The surface this nanobody covers on its target, a bacterial Apea-like HEPN domain-containing protein, is made of helices and adjoining loops, with aliphatic side chains lying among polar and charged ones. All structures and binding effects described here are predicted by a model, and none is an experimental result.

The target sequence: MTNNKMDIESIASETIGKIIFSFSQLELNINLCLQWAVNARDFHTVNPLVERLSFKSKIDALIEIIEIKFPNNPACISDFKSWHREIDKFRVKRNSFIHGRWTFLHTEQEIVNVAPGMVGPDRLKEKRYGVDDLRNDLFTLKSIANEFNRIRKKWCV

The starting nanobody: EVQLVESGGGVVQPGGSLRLSCAASGFTPIILMAYWYRQAAGIERELIASIFITGAAKYVDSVKGRFTISRDNSENTMYLQMNSLRAEDTGLYYCAALVLNSKGRIRSYWGQGTLVTVSS

Modelled complex:
């Protein structure tokens, strides 16, 4: 295992960093989509409004816009709603990566994320990850981002 | 809750004019986009005009030059001035809006529709 074992802290930090970068690119693409959808001719006119929205508010707004712009296209609405469900679930996980405290259990090859204020009898605030769990999370996020690009092209959004 | 109410529909001869209004009621936060749609009998609802909070407007080709969308932000009212009306403009006209509410969320709203009949 030693020659195949990798430093779990290094791998986790790299993978979480890639998740943060990929999430940031997806948010930029969502911002651009929102600006296009409201007929903005000048990025600077709309950008202050869009950038004040939380990520949750942005993805919810996108669904409202798709419904109003494509009222006769249930397939389009369905595609965007399915995507919204997946990114909304991932958003919650991404929030825990940023706000939780990471502890590395090198012997077990496990990574623990602990929410603030964990001094209770309820241990449901702890989440355990293997390296492969984090890699799967990165893959999931990239799949969600690719799906966004695919449905935008499919429906000319 | 925001409610959109259209008015100004009616019967008009070809070549005539009508002005539709869409008033937003309640404590209305920022209206980002306003839209006019129309639906002729047996046809799906069609977007015909939109206007952004800055006053920038877009139209479909079939109404360009004849219809003007406008907004009065102080009254939370949107308008559609329809000139040179044709028989094919007959239909139910809906306003819709994207609204930024006080909770920082964007929500869509639709009016009930107002009927426009263009006939000789």
């Amino acid at each position: 295992m030693t020659n195949n074992k990798m430093d779990i802290e290094s791998i986790a930090s790299e993978t979480i960093g890639k998740i943060i970068f990929s999430f940031s690119q997806l948010e930029l693409n969502i911002n651009l989509c929102l600006q296009w959808a409201v007929n903005a001719r000048d990025f600077h006119t709309v950008n202050p409004l869009v950038e004040r929205l939380s990520f949750k508010s942005k993805i919810d707004a996108l669904i409202e816009i798709i419904e109003i712009k494509f009222p006769n296209n249930p397939a389009c609405i369905s595609d965007f709603k399915s995507w919204h469900r997946e990114i909304d679930k991932f958003r919650v996980k991404r929030n825990s990566f940023i706000h939780g405290r990471w502890t590395f259990l090198h012997t077990e090859q496990e990574i623990v994320n602990v929410a603030p204020g964990m001094v209770g009898p309820d241990r449901l605030k702890e989440k355990r990850y293997g390296v492969d769990d984090l890699r799967n999370d990165l893959f999931t996020l990239k799949s969600i981002a690719n799906e966004f690009n695919r449905i935008r092209k499919k429906w000319c959004v | 809750e925001v409610q959109l109410v259209e008015s100004g529909g009616g019967v008009v001869q070809p070549g005539g004019s009508l002005r539709l209004s869409c008033a937003a009621s309640g404590f209305t936060p920022i209206i980002l986009m306003a839209y006019w749609y129309r639906q002729a009998a047996g046809i799906e609802r069609e977007l015909i005009a939109s206007i952004f909070i800055t006053g920038a407007a877009k139209y479909v080709d079939s109404v360009k030059g004849r219809f003007t969308i406008s907004r009065d932000n102080s009254e939370n009212t949107m308008y559609l001035q329809m000139n040179s009306l044709r028989a094919e403009d007959t239909g139910l006209y809906y306003c819709a809006a994207l609204v930024l509410n006080s909770k920082g969320r964007i929500r869509s709203y639709w009016g009930q529709g107002t009927l426009v009949t263009v006939s000789s």

Residues are numbered sequentially along each chain, without an antibody numbering scheme. At the outset, the nanobody's CDR3 lies along the target helix bearing Ala61, Glu64, Ile65 and Ile68, and its framework meets Ile68, Pro71 and Asn72. CDR1 touches the target's Val38 and Ile68, while CDR2 reaches Val38, Asn39 and Val46.

What happens when R105Q and S108G are made together in CDR3? The modelled interaction gets stronger, and this mutant becomes the best design so far. Gly108 keeps the backbone hydrogen bond to target Glu64, although it gives up serine's additional hydrogen bond and its packing against Glu64 and Ile68. Gln105 loses arginine's faint contact with target Ser57, and binder Phe52 now reaches target Thr45. These contacts do not readily explain the gain, and neither edit can be credited alone.

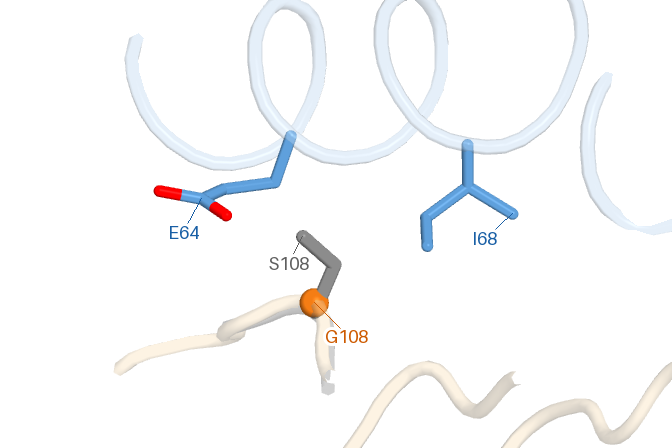
S108G is shown with target Glu64 and Ile68, the old side chain in gray, the new residue in orange and the target's residues in blue. Throughout, dashed lines are the polar contacts of just the one model drawn; the description keeps to bonds found in a majority of the models.

How does A97F, also in CDR3, compare? It is a poorer predicted binder and is set aside. Ala97 only grazes target Ile68, and with phenylalanine there the model cannot place the nanobody reliably. The ring may be too bulky for the base of the loop.

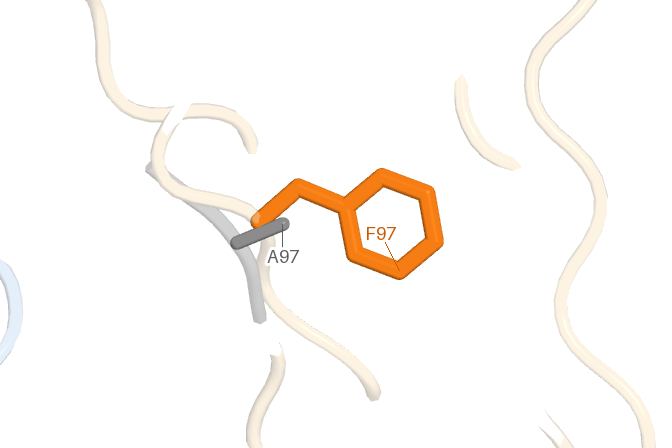
A97F is shown, with no target residue near enough to be drawn.

What does K58Q do in CDR2? The score is essentially unchanged, so lysine stays. Lys58 rests against target Asn39, whereas glutamine only brushes it, and the hydrogen bond from binder Ser50 to Asn39 also goes. Those contacts appear to contribute little in this setting.

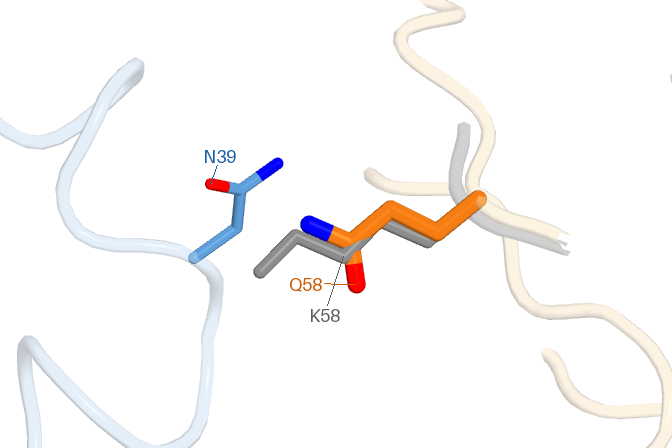
K58Q is shown beside target Asn39.

Does adding a hydroxyl with A56S matter? The mutant is about as likely to bind, by the model, and the edit is not kept. Neither alanine nor serine at this CDR2 position makes lasting contact with the target. Binder Phe52 loses touch with target Thr45 at no evident cost.

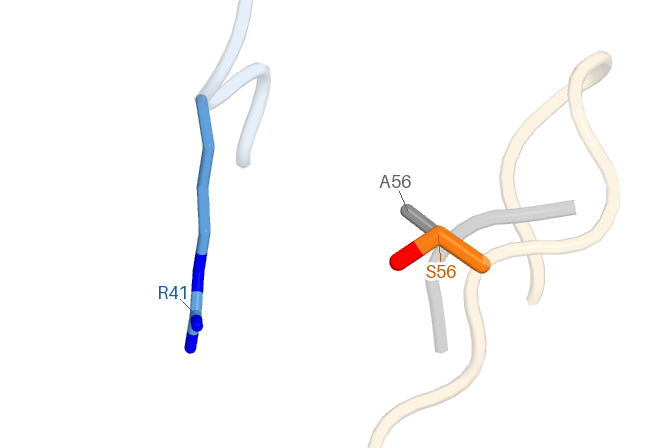
A56S is shown with target Arg41.

What follows from pairing A56Q in CDR2 with I106N in CDR3? The result is far inferior by the score, and both edits are dropped. Ala56 has no regular partner, while Ile106 lies against target Ala61. The mutant has no dependable bound structure. Putting a polar amide in place of a hydrophobic contact is a plausible cause, though Gln56 may contribute.

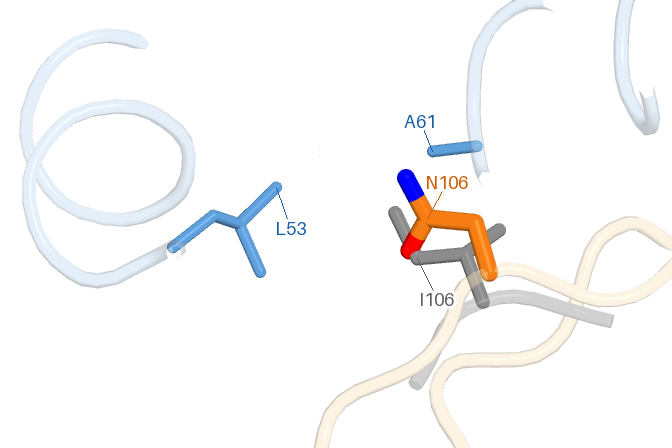
I106N is laid onto the earlier design's pose, with target Leu53 and Ala61.

How do K58N, L98W and G108K fare together? The modelled interaction gets much weaker, so none is retained. Before the edits, Lys58 meets target Asn39, Leu98 nestles among target Glu64, Ile65 and Ile68, and Gly108 bonds to Glu64 through its backbone. Afterwards, the nanobody's position is uncertain. Tryptophan and lysine may crowd the helix, despite the apparent charge match between lysine and Glu64.

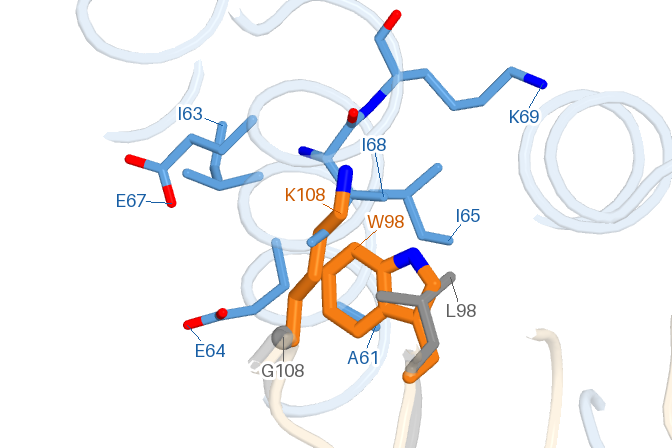
L98W and G108K are laid onto the earlier design's pose, near target residues including Glu64, Ile65 and Ile68.

What about T54H with K58A, both in CDR2? This mutant is expected to be a weaker binder and is left behind. Thr54 sits against target Thr45 and Lys58 against Asn39, but the model finds no convincing placement once they are replaced. Either the larger ring at 54 or the shortened side chain at 58 could be responsible.

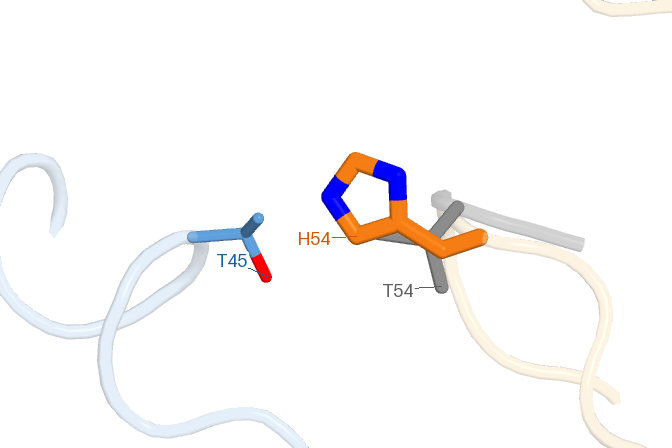
T54H is shown next to target Thr45.

What is the effect of removing a CDR2 aromatic ring with F52A? The mutant is a far better predicted binder and becomes the best design so far. Phe52 contacts target Val38, Thr45 and Val46, whereas Ala52 meets Asn39. Binder Ser50 loses its hydrogen bond to Asn39, and Lys58 its packing there. Elsewhere, hydrophobic contacts appear: binder Leu32 with target Val38, Leu100 with Leu49, and Ile106 with Leu53. This single edit accounts for the gain, perhaps because the ring props the nanobody away from the helices and removing it lets CDR1 and CDR3 settle. A side chain with contacts of its own can still obstruct a closer overall fit.

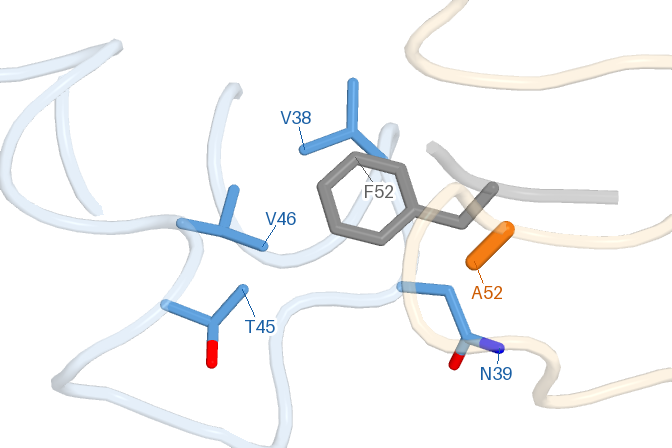
F52A is shown with target Val38, Asn39, Thr45 and Val46.

On that background, what do M33Q, A52S and K58N do? They make the nanobody much less likely to bind, by the model, and are discarded. Met33 in CDR1 lies across target Val38 and Asn39, Ala52 also meets Asn39, and Lys58 only skims it. No trustworthy arrangement emerges for the mutant. Added polarity at 33 and 52 may spoil this close packing, but the effects cannot be separated.

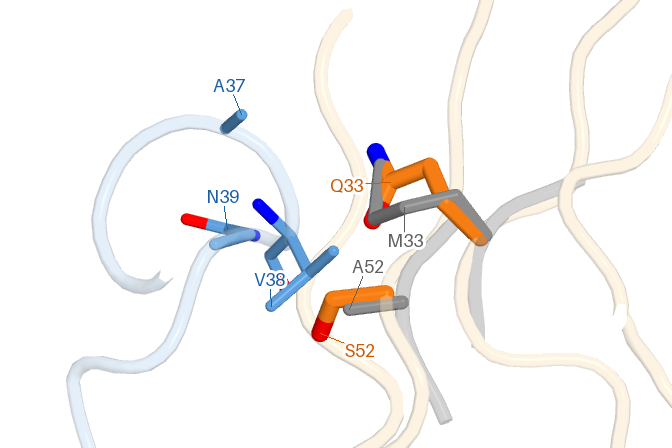
M33Q and A52S are laid onto the earlier design's pose, with target Ala37, Val38 and Asn39.

Does side-chain branching matter in CDR3, as in L98I? The modelled interaction is about as strong as before, and leucine stays. Both isomers lie against target Ile65 and Ile68, suggesting that this hydrophobic patch accepts either shape at that size.

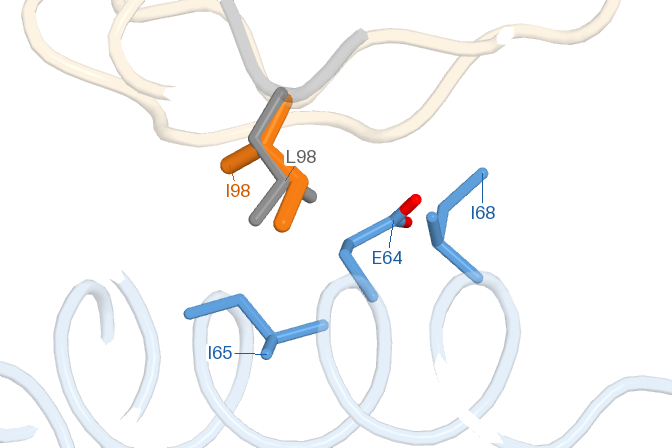
L98I is shown with target Glu64, Ile65 and Ile68.

How does a mutant carrying M33N, K103Q and R107K compare? It is inferior by the score and is not carried forward. Asn33 keeps methionine's contact with target Val38 but loses the one with Asn39. In CDR3, position 103 has no stable partner either way, and position 107 stays at the fringe of target Glu64. The shorter, more polar residue at 33 is the likeliest cause, although it is not tested alone.

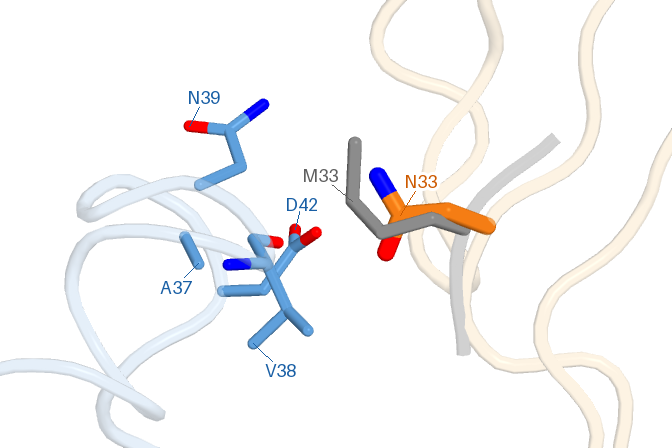
M33N is shown with target Ala37, Val38, Asn39 and Asp42.

What comes of combining L32F in CDR1 with G108P and Y109F in CDR3? A much weaker binder is expected, and the edits are rejected. Leu32 touches target Val38, Gly108 bonds to Glu64, and Tyr109 makes only glancing contact with Ile68. The mutant's contacts cannot be assigned with confidence. Proline restricts the backbone and lacks an amide hydrogen, so it could disrupt the Glu64 bond, while the ring at 32 may also fit poorly.

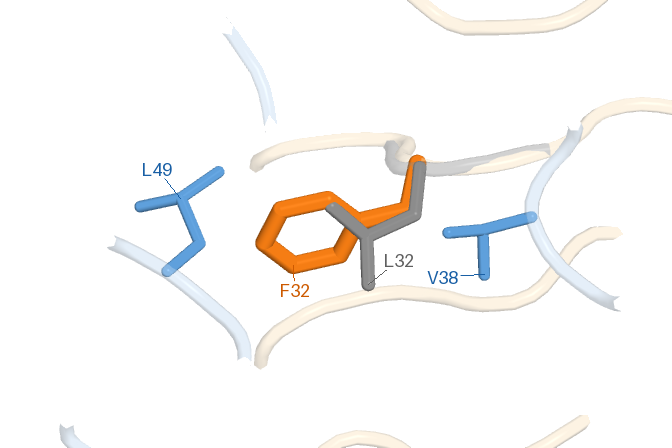
L32F is laid onto the earlier design's pose, with target Val38 and Leu49.

What if L32R and G108D introduce charges at two of those positions? By the model, binding becomes far less likely, so the best design so far stands. The mutant has no well-defined bound position. Arginine would put a charge against the target's nonpolar Val38, and aspartate would bring a negative charge near target Glu64 and Glu67. Either mismatch could explain the result.

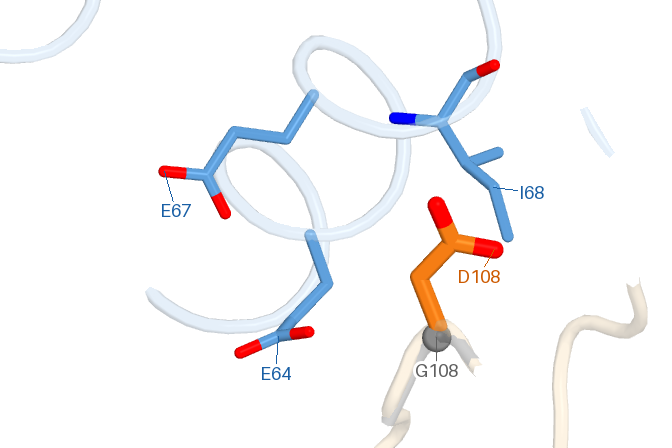
G108D is laid onto the earlier design's pose, with target Glu64, Glu67 and Ile68.

How does the nanobody respond to L32W, A97K and Y109R? It becomes a far poorer predicted binder, and none of the edits is kept. Trp32 extends leucine's contact with target Val38 to Leu49, Val50 and Leu53, while positions 97 and 109 still only graze Ile68. Binder Ile53 gains contact with target Leu49, Lys58 with Asn39, and Leu98 with Glu64, but binder Leu100 loses Leu49. The broader contact does not explain the outcome. Tryptophan may displace Leu100, or the new positive charges may unsettle the base of CDR3.

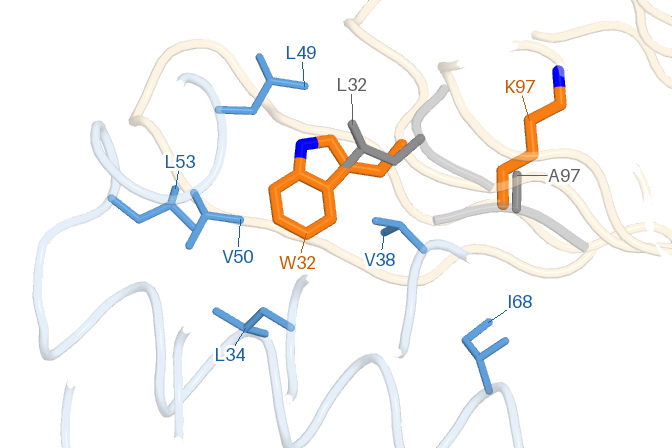
L32W and A97K are shown with target residues including Val38, Leu49, Val50, Leu53 and Ile68.

What do T54D and K58Q in CDR2 do alongside G104E in CDR3? This mutant is superior by the score and becomes the best design so far. Thr54 scarcely reaches target Asp42, but Asp54 fits against Ala40 and Arg41 and hydrogen-bonds to the backbone of Arg41 and Asp42. A short carboxylate is well suited to accepting bonds from a loop's backbone amides. Gln58 turns a marginal contact with target Asn39 into a hydrogen bond, and binder Ala56 now meets Arg41. Glu104 keeps glycine's backbone bond to target Ser57. The new contacts point to CDR2 as the source of the gain, without isolating one edit.

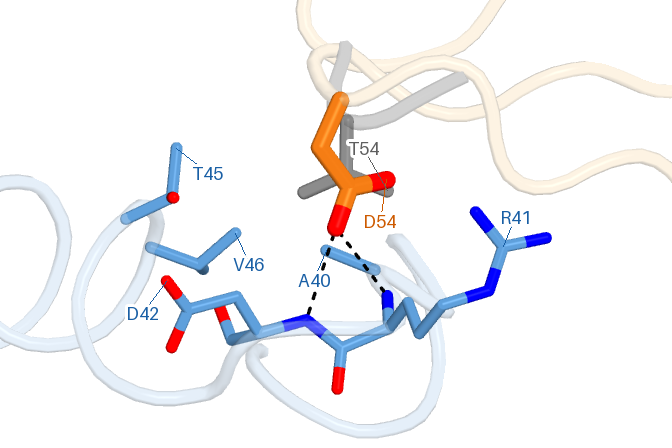
T54D is shown with target Ala40, Arg41, Asp42, Thr45 and Val46.

What changes with Q58H? Predicted binding stays about level, and glutamine is retained. Histidine also hydrogen-bonds to target Asn39, so either polar side chain seems able to fill this role.

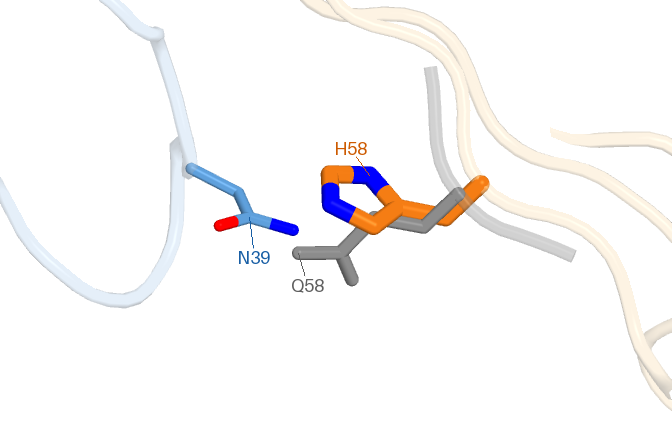
Q58H is shown beside target Asn39.

The best design overall carries F52A, T54D, K58Q, G104E, R105Q and S108G. It is a far better predicted binder than the starting nanobody, and its interface is modelled with confidence.

Its sequence: EVQLVESGGGVVQPGGSLRLSCAASGFTPIILMAYWYRQAAGIERELIASIAIDGAAQYVDSVKGRFTISRDNSENTMYLQMNSLRAEDTGLYYCAALVLNSKEQIRGYWGQGTLVTVSS

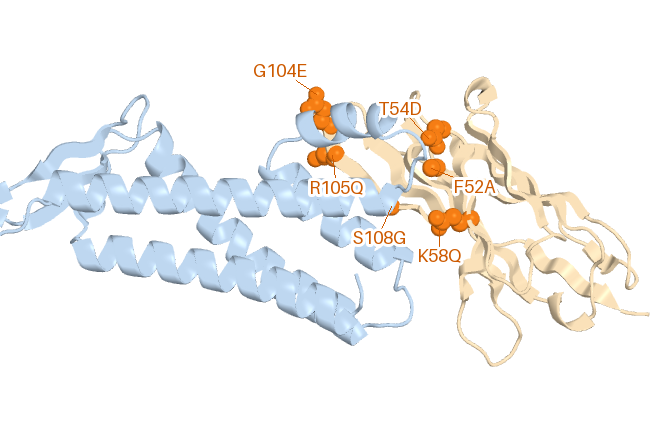
The whole final complex is shown with the target in pale blue, the binder in pale orange and the side chains that differ from the start as orange spheres.

Against this target, the predictions favor medium-sized hydrophobic side chains over the helices: binder Leu32 and Met33 on target Val38, leucine or isoleucine at 98 on Ile65 and Ile68, Leu100 on Leu49, and Ile106 on Leu53 and Ala61. Binder Tyr35, Tyr37, Glu44, Arg45 and Trp110 cover the patch formed by target Ile68, Pro71 and Asn72, although no edit tests them.

In CDR2, the clearest preference is for small alanine over phenylalanine at 52. Hydrogen-bonding partners appear to suit the neighboring target loop, with aspartate at 54 for its backbone and glutamine or histidine at 58 for Asn39. In CDR3, the favored design bonds through its backbone, from position 104 to target Ser57 and from Gly108 to Glu64.

The predictions argue against phenylalanine at binder positions 52 and 97. With less certainty, because the edits occur in combinations, they also discourage aromatic or charged residues at 32, polar replacements at 33 and 106, tryptophan at 98, positive charges at 97 and 109, and proline or a charge at 108. They appear to reward a fit that lets all the CDRs sit close to the target over extra contact from any one large side chain.